The target is the ArnR1-like winged helix-turn-helix domain-containing protein from Candidatus Moranbacteria, and the binder is a nanobody. Residues are numbered sequentially along each chain as shown.

Target sequence: MSTNRYSRIIAVLADTKRPLSILLLTRRVNERYLKEYAPSLVGGDVKILIAQGFIEIDDKKCFLLTSLGITCSEANGEKDRSNDRFCLV

Starting nanobody: EVQLVESGGGVVQPGGSLRLSCAASGSTISGHFMAWYRQAPGKQRELVALITDGGSIQSADSVKGRFTISRVNAKDTVYLQMNSLRPEDTALYYCYMLILDLLDAAVYWGQGTLVTVSS

A model of the two together, with the target as the first chain:
Amino acid sequence: MSTNRYSRIIAVLADTKRPLSILLLTRRVNERYLKEYAPSLVGGDVKILIAQGFIEIDDKKCFLLTSLGITCSEANGEKDRSNDRFCLV
Amino acid sequence: EVQLVESGGGVVQPGGSLRLSCAASGSTISGHFMAWYRQAPGKQRELVALITDGGSIQSADSVKGRFTISRVNAKDTVYLQMNSLRPEDTALYYCYMLILDLLDAAVYWGQGTLVTVSS
């Protein structure tokens, strides 16, 4: 469950051209994947992704992918199956 | 102003134990994500262990079974119990706090406490 959500968060950040706040990130994930995640749930996932080096915070309190996160999004995009396997976890 | 102060580092023989402490001031730790990182000479800083506000933990594979992170919110303190220490555990150990809610996102680092494991 949380592995699929990690991949969804990363994919949304990879597709956007700008950093996103937690509220906008959550909205975009929910819209793209037809989900109803609470911002607190996505926030918990973002905390893990930051700690593992995939996401960073900018000076406007918004979230963007690191170089490692971009690499992970590219690896996940090549997979043929669901995103239940996270590329580095 | 939020400050994190690590303590408990020192010199220890292989196989020994140390307990690191991280005291927060200027903010409570309750409700916040906490972690320990380490940086060995010439290497990049790496995550050692994390603990969520709900008490869930994850540890790096290299320390799993040997290191245990814990928190005592009433003391605004996070701990790292390090057992079965090895020379490759020699590093500067940093405390980390992540504040993340709807209106705020911030990362705070301590100055670090040195752990040296040598025979």

Everything below, structures and outcomes alike, is a computational prediction of binding, not the result of any assay.

## Trial 1: L100->V with V107->T

Both mutations fall in CDR3. In the starting design, the binder's L100 rests against the target's V46, K47 and F63, a greasy patch that includes the aliphatic part of a lysine. The binder's V107 only grazes the target's I57.

One would expect the double variant, compared with the starting design, to bind the target more tightly, by a clear margin. It becomes the best design so far, and both mutations are carried forward. V100 keeps K47 and F63, gives up V46 and reaches I22, while T107 still only grazes I57. A shorter side chain may suit this patch better, but the two mutations arrive together, so neither can claim the gain.

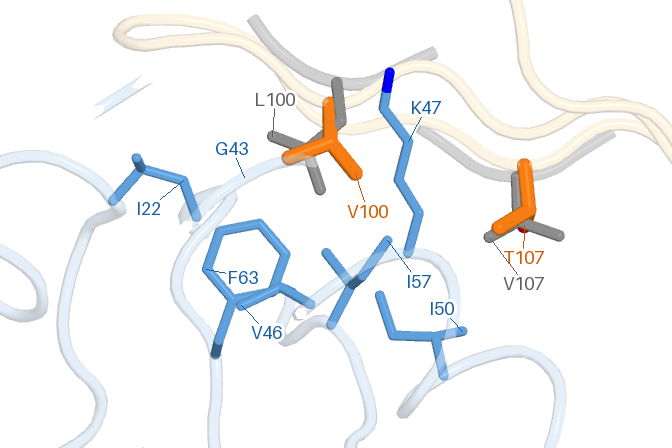
L100->V and V107->T, with the old side chains in gray, the new ones in orange and target residues, including I22, V46, K47 and F63, in blue. Throughout, dashed lines are the polar contacts of just the one model drawn; some don't hold up in repeat predictions, and the text doesn't count them.

## Trial 2: L50->V with L98->Q

L50, in CDR2, touches the target's I48. L98, in CDR3, lies against K47 and I50 on the same target helix. The first mutation trims a hydrophobic side chain; the second replaces one with a polar amide.

L50->V and L98->Q, when placed in the best design so far, are together predicted to shift binding unfavorably, and by a lot. The variant has no reliably modelled position on the target, so its new contacts can't be read. Placing a polar group beside I50 is a plausible cost, though the pair doesn't show which mutation does the harm.

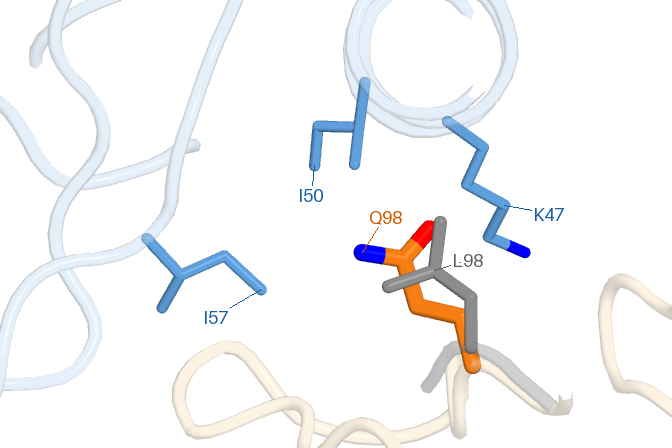
L98->Q laid onto the earlier design's pose, near target residues K47, I50 and I57.

## Trial 3: A105->Y

A105 sits late in CDR3, against the target's I57, K61 and F63. Its backbone also hydrogen-bonds to K61. The mutation swaps a methyl group for a large aromatic ring.

Margin note on A105->Y: probably a much worse binder. The best design so far stands. No trustworthy placement of Y105 emerges, so the likely reason is only an inference: alanine already sits close to three target residues, and a bulky ring may not fit there.

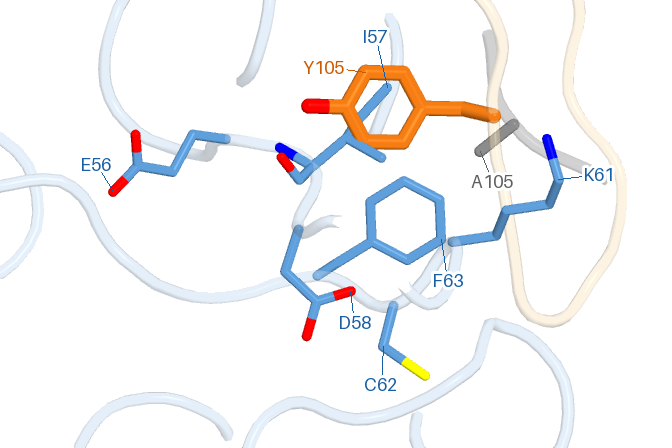
A105->Y laid onto the earlier design's pose, near target residues I57, K61 and F63.

## Trial 4: L98->A

L98 is mutated again, this time alone. The leucine still covers K47 and I50 on the target; alanine keeps the hydrophobic character but loses most of the bulk.

Introduced into this binder, L98->A is predicted to be a severe setback for binding, and it is not carried forward. The model gives no dependable view of A98 at the interface. Alanine is probably too small to replace the leucine's hydrophobic contact.

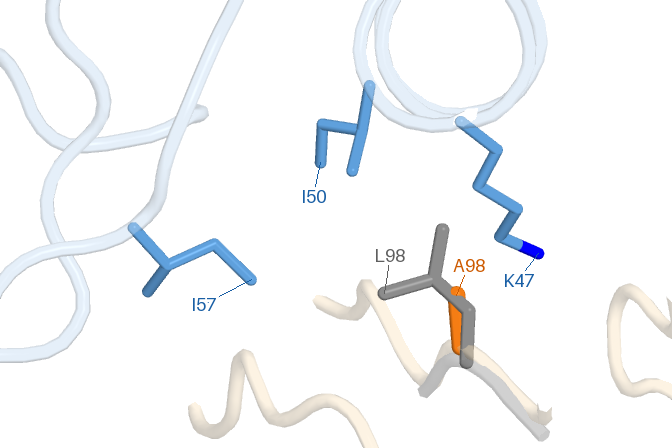
L98->A, near target residues K47, I50 and I57.

## Trial 5: V100->Y

V100, which entered in the first trial, touches the target's I22, K47 and F63. Tyrosine is much larger, and adds an aromatic ring and a hydroxyl group.

Basically, V100->Y is predicted to push binding sharply downward. The best design so far keeps its valine. The variant's binding mode is too uncertain to interpret, but the added size is a reasonable suspect.

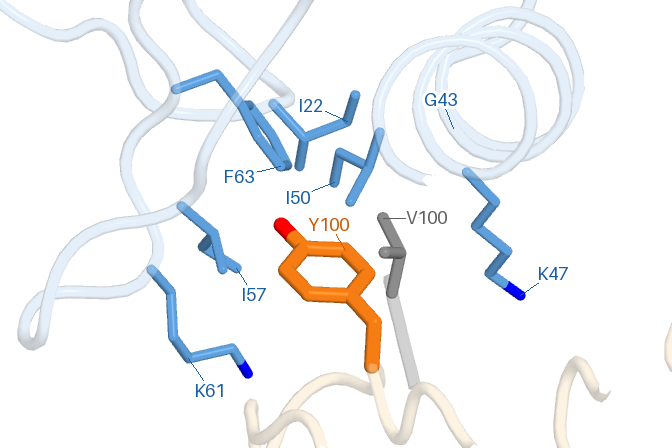
V100->Y, near target residues I22, K47, K61 and F63.

## Trial 6: A105->L

This trial returns to A105, with its contacts to the target's I57, K61 and F63 and its backbone hydrogen bond to K61. Leucine is bulkier than alanine but, unlike tyrosine, has no ring and no polar group.

One would expect the A105->L variant, compared with the best design so far, to bind the target far more weakly. Once more, the new residue can't be placed with confidence. Since leucine and tyrosine both fare badly here, size looks like the shared problem.

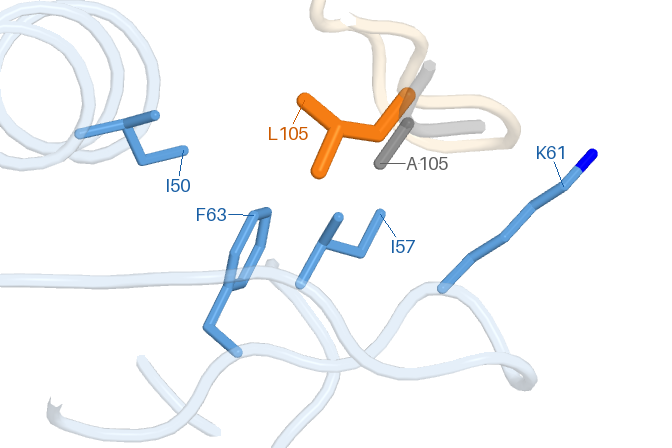
A105->L, near target residues I50, I57, K61 and F63.

## Trial 7: F33->I with Q58->W

F33, in CDR1, covers the target's K47, I48 and A51. Q58, in CDR2, hydrogen-bonds to the target's Q52. One mutation replaces an aromatic ring with a branched aliphatic chain; the other replaces an amide with a large aromatic group.

F33->I and Q58->W, when placed in the best design so far, are predicted to shift binding very unfavorably. The modelled complex is too unsure to show new contacts. Tryptophan can't replace the glutamine's amide chemistry opposite Q52, but the F33 mutation may contribute too; the pair leaves this open.

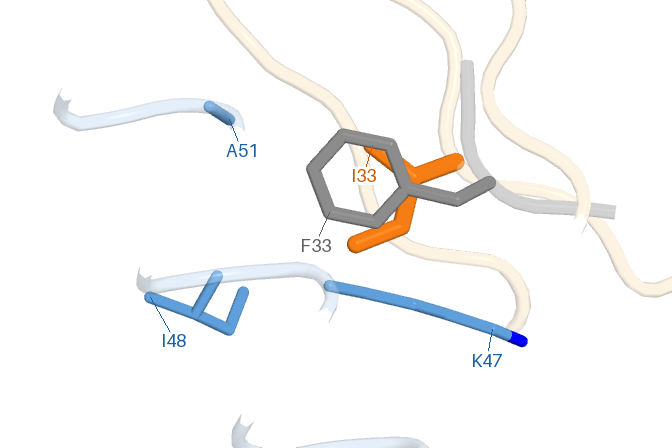
F33->I, near target residues K47, I48 and A51.

## Trial 8: V100->A

V100 is now shortened rather than enlarged. Before the mutation it touches the target's I22, K47 and F63.

Margin note on V100->A: probably a worse binder, by a clear margin. The valine stays. A100 still meets K47 and F63 but no longer reaches I22. The binder's L102 turns to I22 and leaves P39, and A105 loses its backbone hydrogen bond to K61. The smaller side chain likely fills this patch less well.

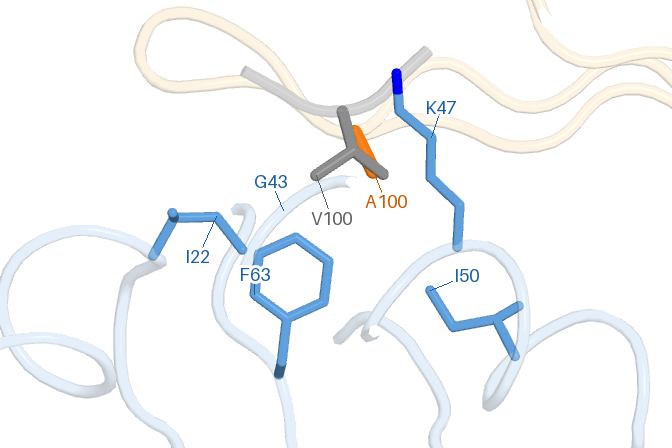
V100->A, near target residues I22, K47 and F63.

## Trial 9: D53->N with D101->L

D53, in CDR2, forms a salt bridge with the target's K47. D101, in CDR3, makes only marginal contact with I22. Both mutations remove a negative charge, and the second puts a hydrophobic side chain in its place.

Introduced into this binder, D53->N with D101->L is predicted to be a major setback for binding. No settled arrangement is available for either new residue. Asparagine is neutral and can't keep the salt bridge with K47, which may explain part of the loss, but the two effects aren't separated.

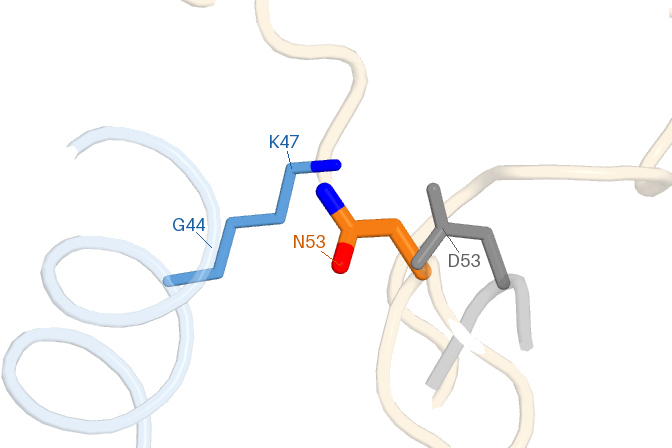
D53->N laid onto the earlier design's pose, near target residues G44 and K47.

## Trial 10: L98->W

At L98, which touches the target's K47 and I50, the mutation now goes in the large direction: tryptophan is hydrophobic, but far bulkier and aromatic.

Basically, L98->W is predicted to push binding steeply downward, so L98 remains. The variant's pose is not clear enough to list contacts. With alanine also doing poorly, the position seems to need a hydrophobic side chain of intermediate size.

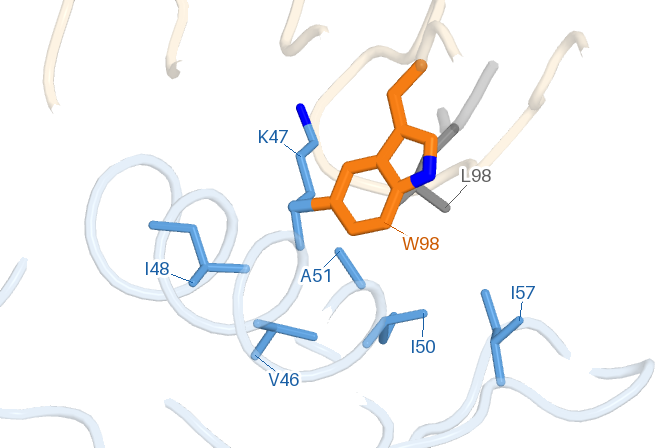
L98->W, near target residues K47, I48, I50 and A51.

## Trial 11: F33->L

F33 is mutated alone here. It covers the target's K47, I48 and A51; leucine is also hydrophobic, but smaller and without a ring.

One would expect the F33->L variant, compared with the best design so far, to bind the target much more tightly. It becomes the new best, and L33 is carried forward. L33 touches the same three residues, and the binder's G31 gains a backbone hydrogen bond to K47. In exchange, L47 leaves A51 and L102 leaves P39. The smaller side chain may fit better, though these contacts don't fully explain so large a gain.

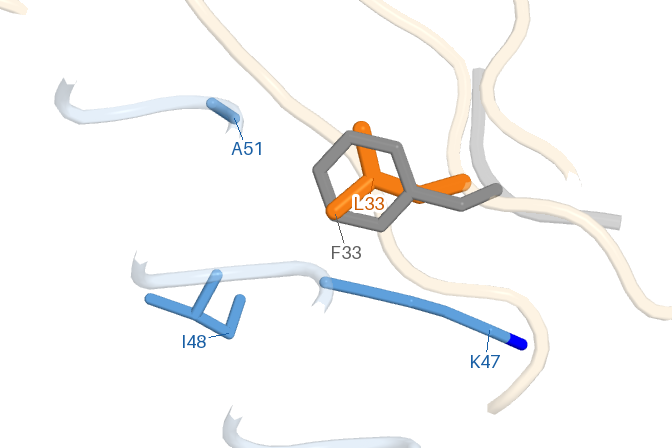
F33->L, near target residues K47, I48 and A51.

## Trial 12: D101->T

D101, in CDR3, is at the edge of the interface, just within reach of the target's I22. Threonine removes its charge while staying polar and fairly small.

D101->T, when placed in the best design so far, is predicted to leave binding about where it was. The mutation is not carried forward. T101 has the same marginal contact with I22, which suggests that the aspartate's charge does little here.

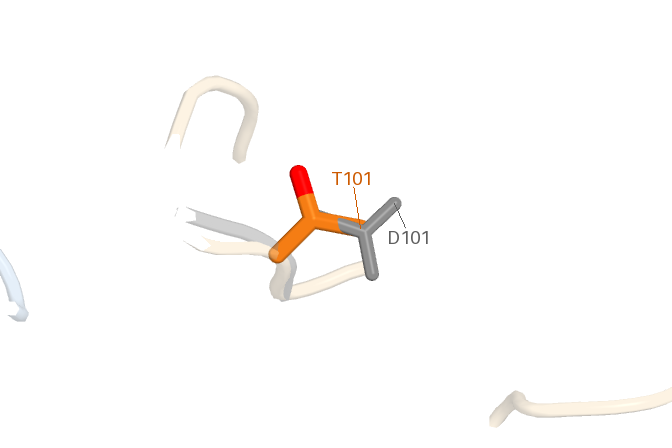
D101->T, with no target residue close enough to be drawn.

## Trial 13: G31->D

G31, in CDR1, hydrogen-bonds to the target's K47 through its backbone. The mutation adds an acidic side chain.

Margin note on G31->D: probably a neutral change. Glycine stays in the best design so far. D31 makes the same backbone hydrogen bond, and its side chain adds no listed contact with the target, which fits the flat result.

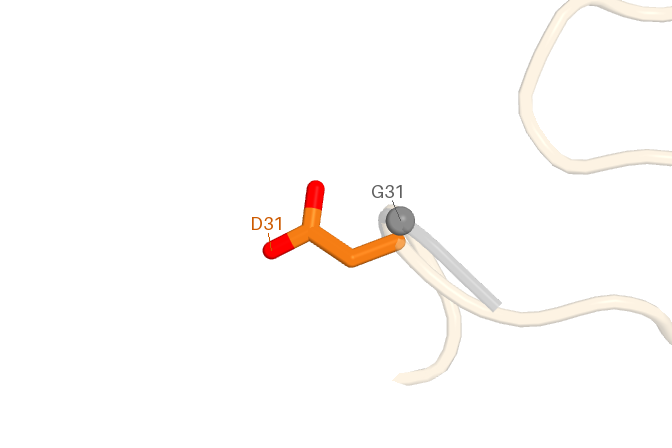
G31->D, with no target residue close enough to be drawn.

## Trial 14: D104->Q

D104, in CDR3, forms a salt bridge with the target's K61. Glutamine is polar but uncharged.

Introduced into this binder, D104->Q is predicted to be a clear setback for binding. Q104 holds no lasting contact with the target. In CDR2, T52 picks up I48 while L50 lets it go. Losing the charge pairing with K61 is the likely reason.

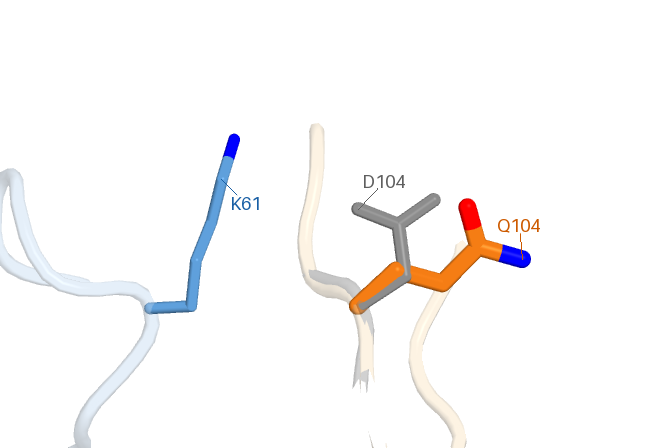
D104->Q, near target residue K61.

## Trial 15: V100->Y

The tyrosine mutation returns at V100, now in the background that carries L33. The valine touches the target's I22, K47 and F63.

Basically, V100->Y is again predicted to push binding far downward. This time the contacts can be read: Y100 meets I57, K61 and F63, and its side chain hydrogen-bonds to the backbone of K61. D101 and L102 gain backbone hydrogen bonds to K61, and T52 reaches I48. But the D104 salt bridge with K61, the G31 hydrogen bond to K47 and L102's contact with L23 all disappear. The new bonds apparently don't repay those losses.

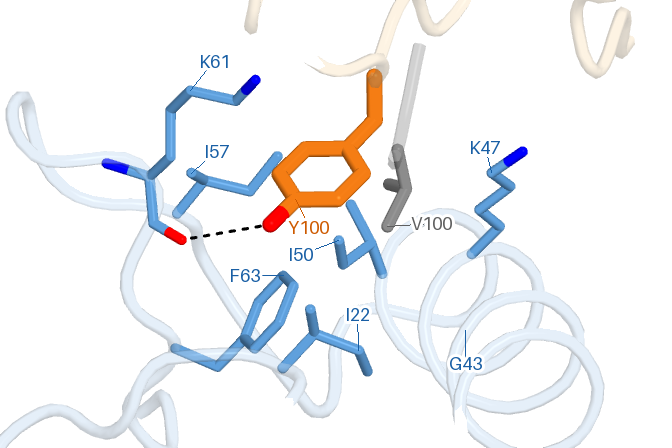
V100->Y in the L33 background, near target residues I22, K47, I57, K61 and F63.

## Trial 16: L98->V

L98 still touches the target's K47 and I50. Valine is slightly shorter, branched and hydrophobic.

One would expect the L98->V variant, compared with the best design so far, to bind the target more tightly, by a clear margin. It becomes the new best. V98 keeps both contacts, Y96 now meets A51, and V100 adds G43. T52 takes over I48 from L50. A slightly slimmer side chain may fit better here.

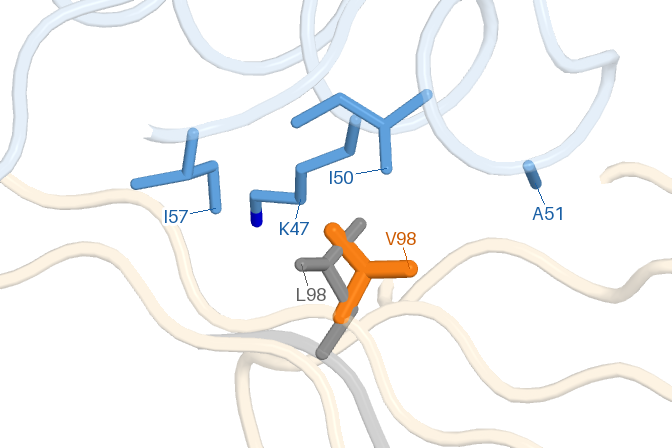
L98->V, near target residues K47, I50, A51 and I57.

## The best design overall

The best design overall is the one from the last trial. It carries F33->L, L98->V, L100->V and V107->T, and is predicted to bind far better than the starting nanobody, with a confidently modelled interface.

Final nanobody: EVQLVESGGGVVQPGGSLRLSCAASGSTISGHLMAWYRQAPGKQRELVALITDGGSIQSADSVKGRFTISRVNAKDTVYLQMNSLRPEDTALYYCYMVIVDLLDAATYWGQGTLVTVSS

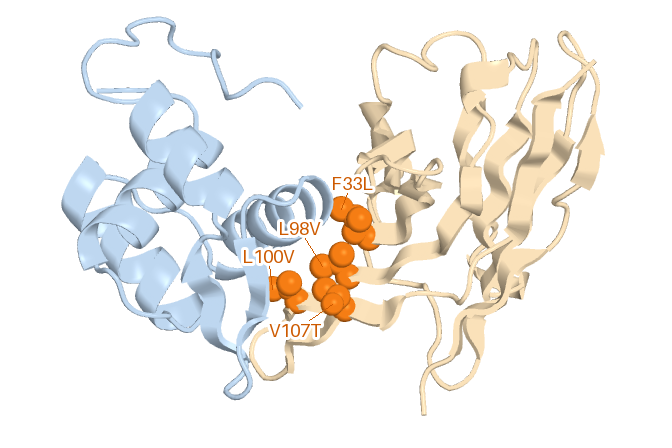
The whole final complex, with the target in pale blue, the binder in pale orange and the side chains that differ from the start as orange spheres.

## What this target wants from a binder

The predictions favor modest hydrophobic side chains against the target's helical surface. At 98, valine does better than leucine, while alanine and tryptophan both fail. At 100, valine does better than alanine or tyrosine; its advantage over leucine was seen only alongside V107->T. At 33, leucine beats phenylalanine, while isoleucine was tried only with Q58->W and remains unresolved.

Near I57, K61 and F63, position 105 favors a small residue: alanine holds, while leucine and tyrosine fail. The target's lysines favor acidic partners. D104 opposite K61 is supported by a single mutation, D53 opposite K47 only by a paired one. Q58 is worth keeping for its hydrogen bond to Q52, with similar doubt.

Positions 31 and 101 look tolerant of the single changes tried, G31->D and D101->T. What to avoid is oversized side chains at 98, 100 and 105, overly small ones at 98 and 100, and loss of the charge at 104.